# Mutating a minibinder against a DKNYY family protein

A tyrosine on a loop of the target, a DKNYY family protein from Bacteroidota, sits where three helices of a 70-residue minibinder come together. Every structure and outcome described here is computed, and none is measured in an assay.

Target sequence: MNKTLLIFLLLVSFNSYSQIGEGQKFCEESKIGNYFPVSSFNFNKKILWYKTYYKEIKKDPETINGKVYTVFEQKWEDKKISLLYLREENGIVYQYDQDLKQETVRYNIAFKEGDKWKSADGKDEYKIISYNGELQTRYCIYKNLLVIEAKMSYGNFKFYYFKGHGYIGATKDGHLVSFVSPE

Starting binder sequence: MKDLKGFDPSLRKKAEIVLKVMKEKSLDADEIFKLMRKLKFDDEEIFLFLRFLKSNGLGTRGVYSPLYMQ

In silico complex, binder last:
């Protein structure tokens, strides 16, 4: 390989590395993206929960009861695996709940602030709180968030979703308990 | 039974009490949370224990509801 080609390849490599892991893109809204980017993926999404974390990657799709789901694998710090099954149809995001063996509606693009719905077993109640939510984490000050309140046996949570990124954090009783990390 | 990894001895002791009660009785999610709070679990301790329950197929879906919201 001649020296000119080698220098060019090195310069291209530097540009590629400078774009990876940029905090500005990590904290930046995708105005044309979805709150639940089911068809997109993030191989390096790391989610903190209290003092532990999981890393999430997109896996091959799976068919369950004749419906095709995007599968996200969540590998926890202790190496345990959880799976998240999502699909989108006509503006509705469904989640297959492995414990109930039923779908639950996660989000419907037609929902407005104040709209409520329930989990498939009727035990949890969800409510759209805002499409203009804000959340401060160690890494970002987020704005224009979809905020879903969930009333559960555990307590009252708010889950925060960012266009193009999906889930980015949660509060319980006003306290930050979960958020995404760039690393 | 799997190890309660990441728990200090005090949390392990409380968790063992909850597991014993769950083995002896059929508890719904509200009853399990009421028991944990009576035993002075804080929110982080509850979260760690919910992950343990889910990974071992113990409890009911309502116990680990927050784990489905990502």
């Amino acid at each position: 390989m001649n020296k000119t080609l080698l220098i060019f390849l090195l310069l291209v490599s530097f540009n590629s590395y400078s774009q990876i892991g940029e905090g500005q893109k990590f904290c930046e809204e995708s105005k044309i993206g979805n709150y639940f980017p089911v068809s997109s993926f993030n191989f390096n999404k790391k989610i903190l929960w209290y003092k532990t974390y999981y890393k999430e990657i997109k896996k091959d799709p799976e068919t369950i009861n004749g419906k095709v789901y995007t599968v996200f694998e969540q590998k926890w710090e202790d190496k345990k695996i959880s799976l998240l099954y999502l699909r989108e149809e006509n503006g509705i995001v469904y989640q297959y709940d492995q414990d109930l063996k039923q779908e639950t509606v996660r989000y419907n693009i037609a929902f407005k602030e104040g709209d409520k719905w329930k989990s498939a077993d009727g035990k949890d109640e969800y409510k759209i709180i805002s499409y203009n939510g804000e959340l401060q984490t160690r890494y970002c000050i987020y704005k224009n968030l979809l905020v879903i309140e969930a009333k559960m046996s555990y307590g009252n949570f708010k889950f925060y979703y960012f266009k193009g990124h999906g889930y980015i954090g949660a509060t319980k009783d006003g306290h930050l308990v979960s958020f995404v990390s760039p690393e | 039974m799997k190890d309660l990894k990441g728990f200090d001895p005090s949390l392990r002791k409380k968790a063992e009490i909850v597991l014993k009660v769950m083995k002896e009785k059929s508890l719904d999610a509200d009853e399990i949370f009421k028991l944990m709070r009576k035993l002075k679990f804080d929110d982080e301790e509850i979260f760690l224990f919910l992950r343990f329950l889910k990974s071992n197929g113990l409890g009911t879906r309502g116990v680990y509801s927050p784990l489905y919201m990502q």

That tyrosine is the target's Y154. Binder helix 3 lies against its loop, while helix 4 runs past it and across the target's W49, Y50 and W76. Helix 5 meets both a hydrophobic surface and an acidic patch formed by the target's D97, D99 and D124. All mutations are in the binder, and each mutant is compared with its parent, the best design so far.

## A29Q and F33Y

What happens when helix 3 receives A29Q and F33Y? The modelled interface deteriorates, so the parent stays.

A29 only grazes the target's S153, whereas Q29 reaches Y154. Y33 rests on both target residues, as F33 does. The binder shifts, and despite new contacts elsewhere, its D43 and I46 lose their hold on Y154. The larger, more polar pair may crowd the loop, though neither mutation can be blamed alone.

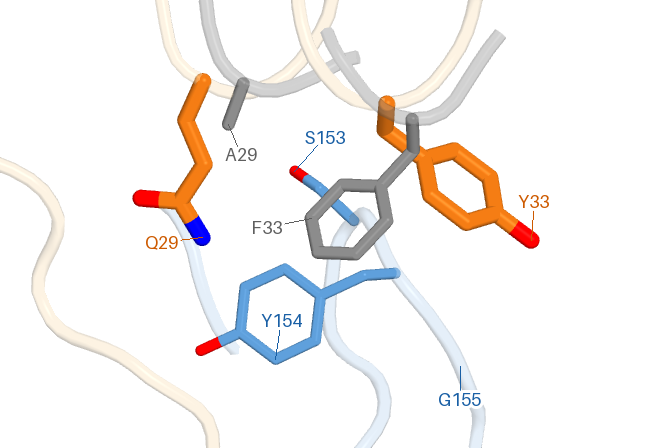
F33Y and A29Q, with old side chains in gray, new ones in orange, and the target's S153, Y154 and G155 in blue. Throughout, dashed lines are the polar contacts of just the one model drawn; the text follows the consensus of the predictions, so the two can differ.

## E44V and R61E

How does the binder fare with E44V in helix 4 and R61E in helix 5? The pair is predicted to be severely damaging and is dropped.

V44 keeps contact with the target's Y50 but gives up the salt bridge to K51. R61 pairs with the target's D97 and D124, while E61 finds no lasting partner. The acidic patch probably repels glutamate, although that effect is not isolated here.

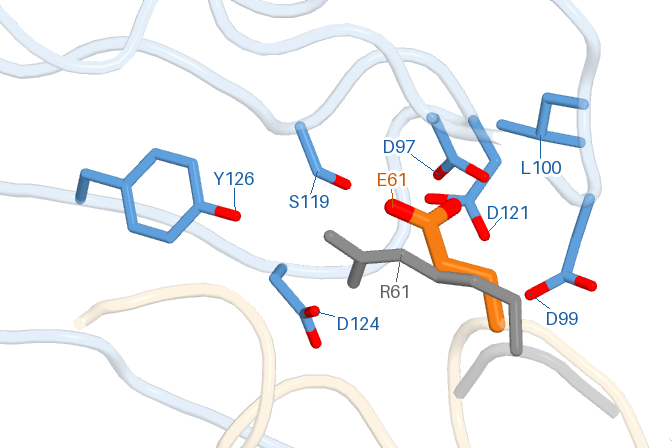
R61E beside the target's D97, D99, L100, D121 and D124.

## R51I and L67V

Where do R51I in helix 4 and L67V in helix 5 leave the design? It comes out far behind in the prediction, and the parent remains.

I51 still leans on the target's W76 but cannot reproduce arginine's salt bridge with D78. Binder position 67 only brushes the target with either side chain. The missing charge pair is therefore the likelier cause.

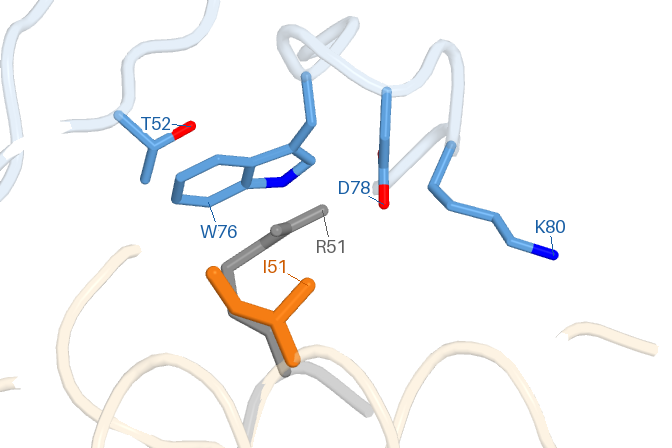
R51I with the target's T52, W76, D78 and K80.

## E44R and F47Y

What follows from placing both E44R and F47Y in helix 4? They are expected to reduce affinity sharply, and neither is kept.

In the parent, E44 pairs with the target's K51, and F47 nestles among its W49, Y50 and W76. The mutant cannot be placed reliably on the target, so its contacts are unknown. Repulsion from K51 and a hydroxyl forced into an aromatic cluster are both plausible explanations.

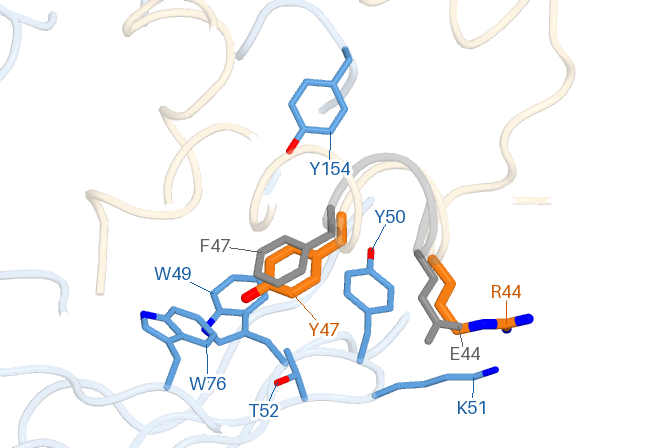
F47Y and E44R near the target's W49, Y50, K51, W76 and Y154.

## D43S and S55E

What is the effect of D43S and S55E, at opposite ends of helix 4? The modelled interface deteriorates badly, leaving the parent in place.

D43 forms a salt bridge with the target's K172 and a backbone hydrogen bond to Y154. S43 loses both and hydrogen-bonds to the target's Y50 instead. E55 still touches the target's K80 but brings negative charge close to D78. Either change could be costly.

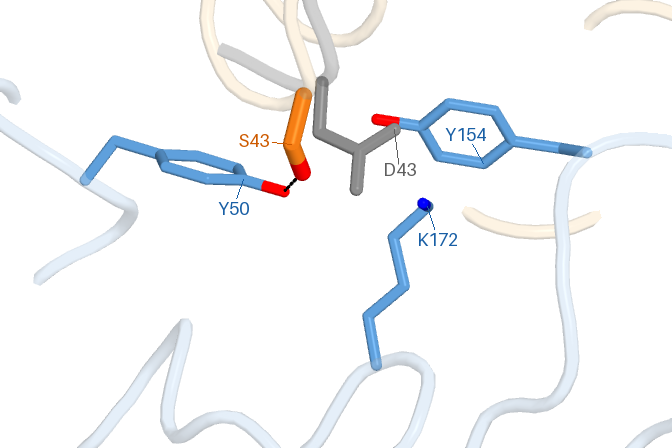
D43S among the target's Y50, Y154 and K172.

## L50I

How does L50I in helix 4 compare with the parent? It is predicted to be advantageous, and this mutant becomes the parent.

Both isomers lie against the target's Y154, and elsewhere the binder's Y64 gains contact with the target's D99. Branching closer to the backbone may fit the tyrosine ring better, but the contacts do not settle the reason.

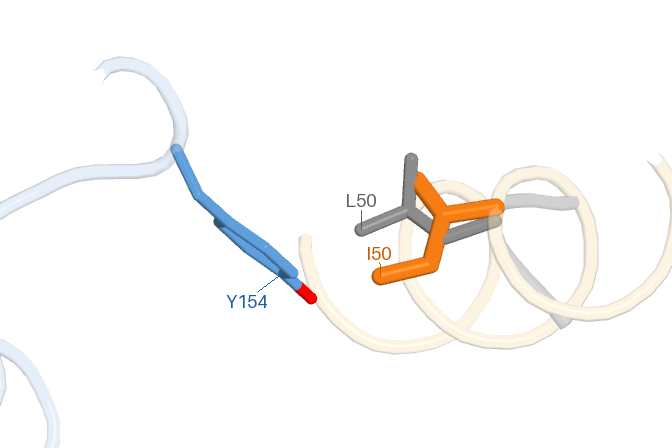
L50I next to the target's Y154.

## G62S and P66V

What do G62S and P66V do in helix 5? Together they are expected to enhance affinity, and both join L50I in the parent.

G62 hardly reaches the target, while S62 rests against its K123. V66 keeps proline's contacts with the target's Y154 and F157, leaves M152, and adds W49 and F159. The binder's D3 also gains a salt bridge with the target's K80. Valine may fill the aromatic hollow more fully, and replacing glycine and proline may steady the helix, but the credit cannot be divided.

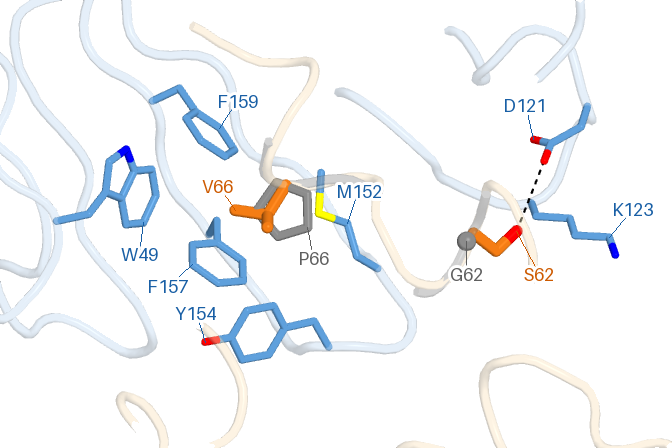
P66V and G62S with the target's W49, K123, M152, Y154, F157 and F159.

## S55D

Does S55D in helix 4 make a difference? It is predicted to be tolerated, with no clear gain, so S55 stays.

Aspartate touches the target's K80 just as serine does, without forming a salt bridge. The binder's R37 loses its hydrogen bond to the backbone of the target's Y154, apparently at little cost.

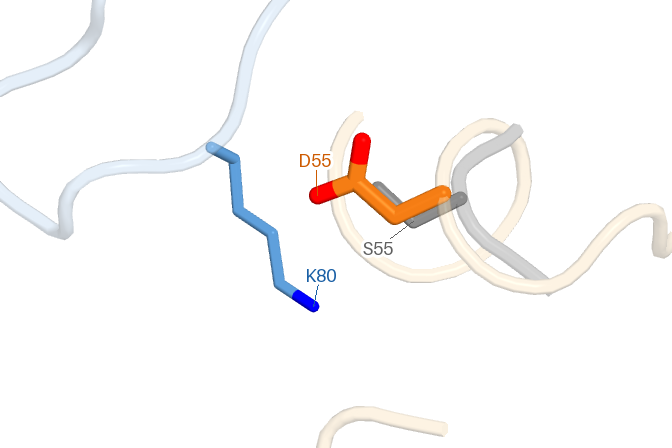
S55D alongside the target's K80.

## E44D

What comes of shortening an acidic side chain in helix 4 with E44D? The mutant comes out level in the prediction and is not adopted.

In the current parent, E44 touches the target's Y50 and K51 without the salt bridge seen at the start. D44 keeps both contacts and restores the bridge, which suggests that this charge pair adds little.

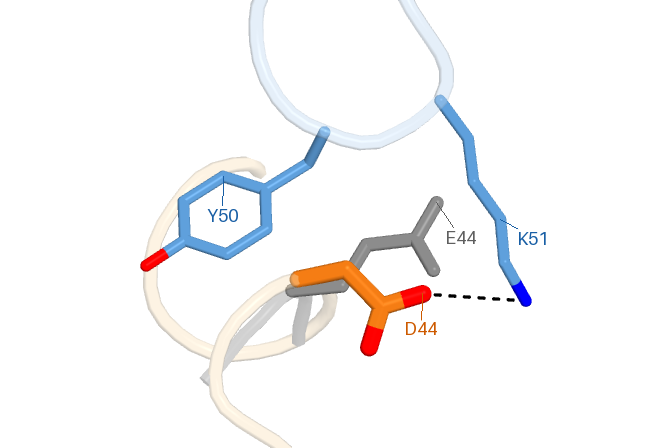
E44D beside the target's Y50 and K51.

## E44Q

And if E44Q removes that charge? The modelled interface holds about steady, and the parent keeps E44.

Glutamine covers the same target residues, Y50 and K51. The binder's D3 salt bridge and R37 hydrogen bond disappear with no clear penalty. Position 44 seems not to need a negative charge.

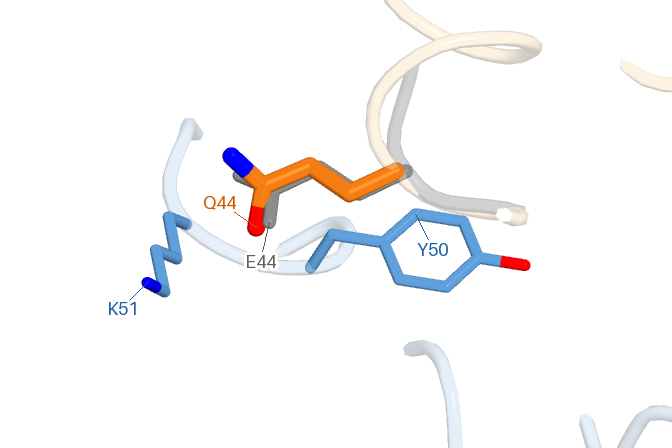
E44Q with the target's Y50 and K51.

## F33V and I46S

How do F33V in helix 3 and I46S in helix 4 turn out? The combination is predicted to be damaging and is set aside.

F33 spans the target's S153 and Y154, but V33 reaches only S153. S46 still touches Y154, though serine offers less nonpolar surface than isoleucine. Together they probably leave the tyrosine less well covered.

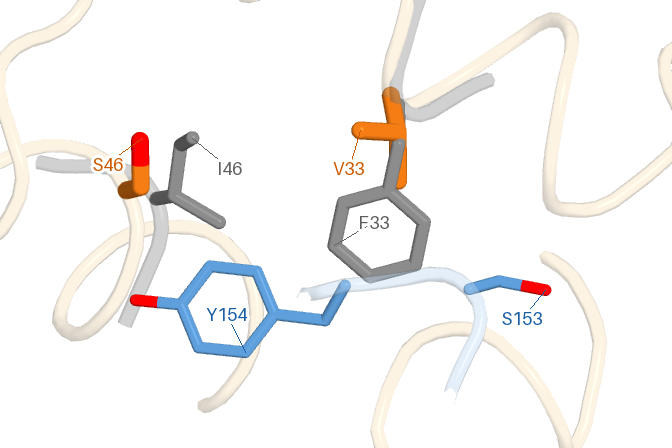
F33V and I46S at the target's S153 and Y154.

## I46T

What does I46T do on its own? Predicted affinity is essentially unchanged, so I46 remains.

Threonine preserves the contact with the target's Y154, while the binder's R37 again loses its hydrogen bond. Branched like isoleucine and carrying a methyl group, threonine may retain enough of the original shape.

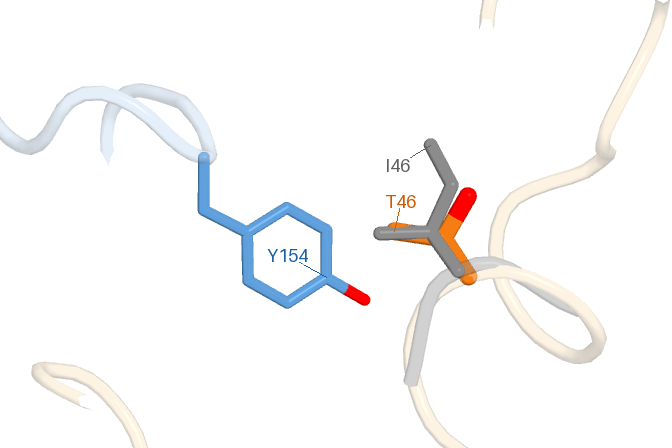
I46T against the target's Y154.

## F33E

How does the design respond to F33E in helix 3? It falls behind the parent in the prediction, and F33 is retained.

E33 touches the target's Y154 but no longer S153. The binder also loses the hydrogen bonds that D30 and the D43 backbone make to this loop. A flexible, charged side chain appears to be a poor substitute for a flat, nonpolar ring here.

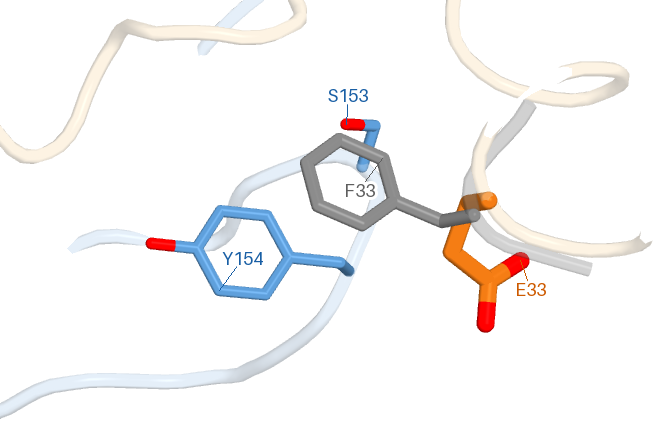
F33E near the target's S153 and Y154.

## R51E and Y68F

What results from combining R51E in helix 4 with Y68F in helix 5? The pair is expected to reduce affinity and is not carried forward.

E51 stays on the target's W76 but faces D78 with a like charge instead of a salt bridge. F68 lacks tyrosine's hydroxyl and loses its contacts with the target's D97 and D99, while its backbone hydrogen bond moves from Q95 to R106. The binder's K54 also loses its salt bridge to D99, although Y64 gains a hydrogen bond there. Either mutation could account for the decline.

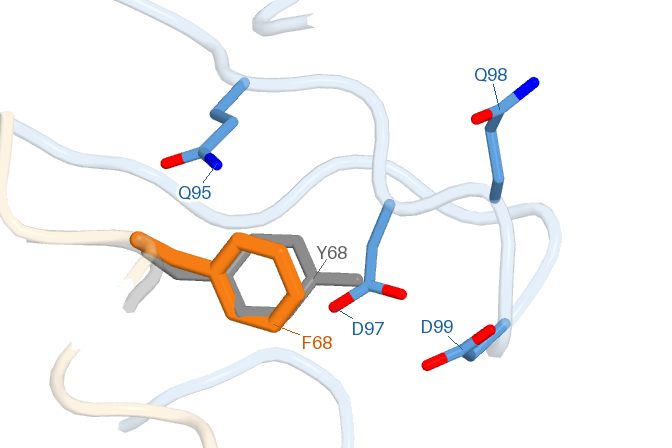
Y68F with the target's Q95, D97, Q98 and D99.

## A29L and F33W

What happens when A29L and F33W enlarge two side chains in helix 3? The modelled interface deteriorates, and the parent stands.

L29 makes fuller contact with the target's S153 than alanine does. W33 keeps both loop contacts and adds a hydrogen bond to S153, but the binder's D30 and R37 lose their hydrogen bonds to the loop. As with A29Q and F33Y, extra bulk may disturb how the helix sits.

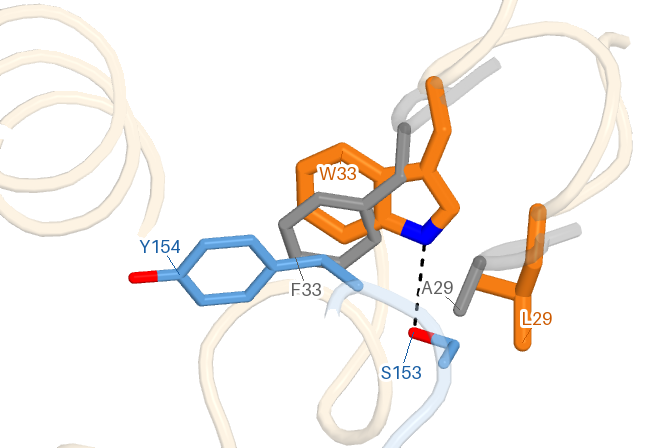
F33W and A29L beside the target's S153 and Y154.

## The resulting design

The best design carries L50I, G62S and P66V. It comes out ahead of the starting binder in the prediction, with a confidently modelled interface.

Final binder sequence: MKDLKGFDPSLRKKAEIVLKVMKEKSLDADEIFKLMRKLKFDDEEIFLFIRFLKSNGLGTRSVYSVLYMQ

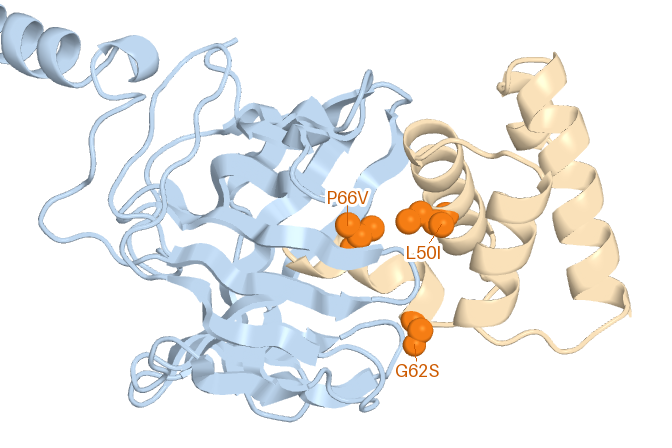
The whole final complex, with the target pale blue, the binder pale orange, and the side chains from L50I, G62S and P66V as orange spheres.

## What this target wants from a binder

The predictions favor a close-fitting, largely nonpolar cradle for the target's Y154, built from the binder's F33, I46, I50 and V66. Isoleucine is preferred to leucine at 50, threonine is tolerated at 46, and valine at 66 is favored together with serine at 62. The binder's F47 and M69 extend the nonpolar contact toward the target's W76 and F159, respectively.

Around this core, the favored designs keep complementary polar groups: binder D43 against target K172, R51 against D78, R61 against D97 and D124, and Y68 against D99. These four positions are changed only in double mutants, so their individual importance is inferred. There is more freedom at binder position 44, which accepts aspartate or glutamine, and at 55, which accepts aspartate.

The predictions argue against replacing the binder's F33, whether with a smaller, charged or bulkier side chain, although only glutamate is tested alone. They also discourage giving up the charges at 43, 51 and 61, or turning acidic side chains toward the target's aspartates.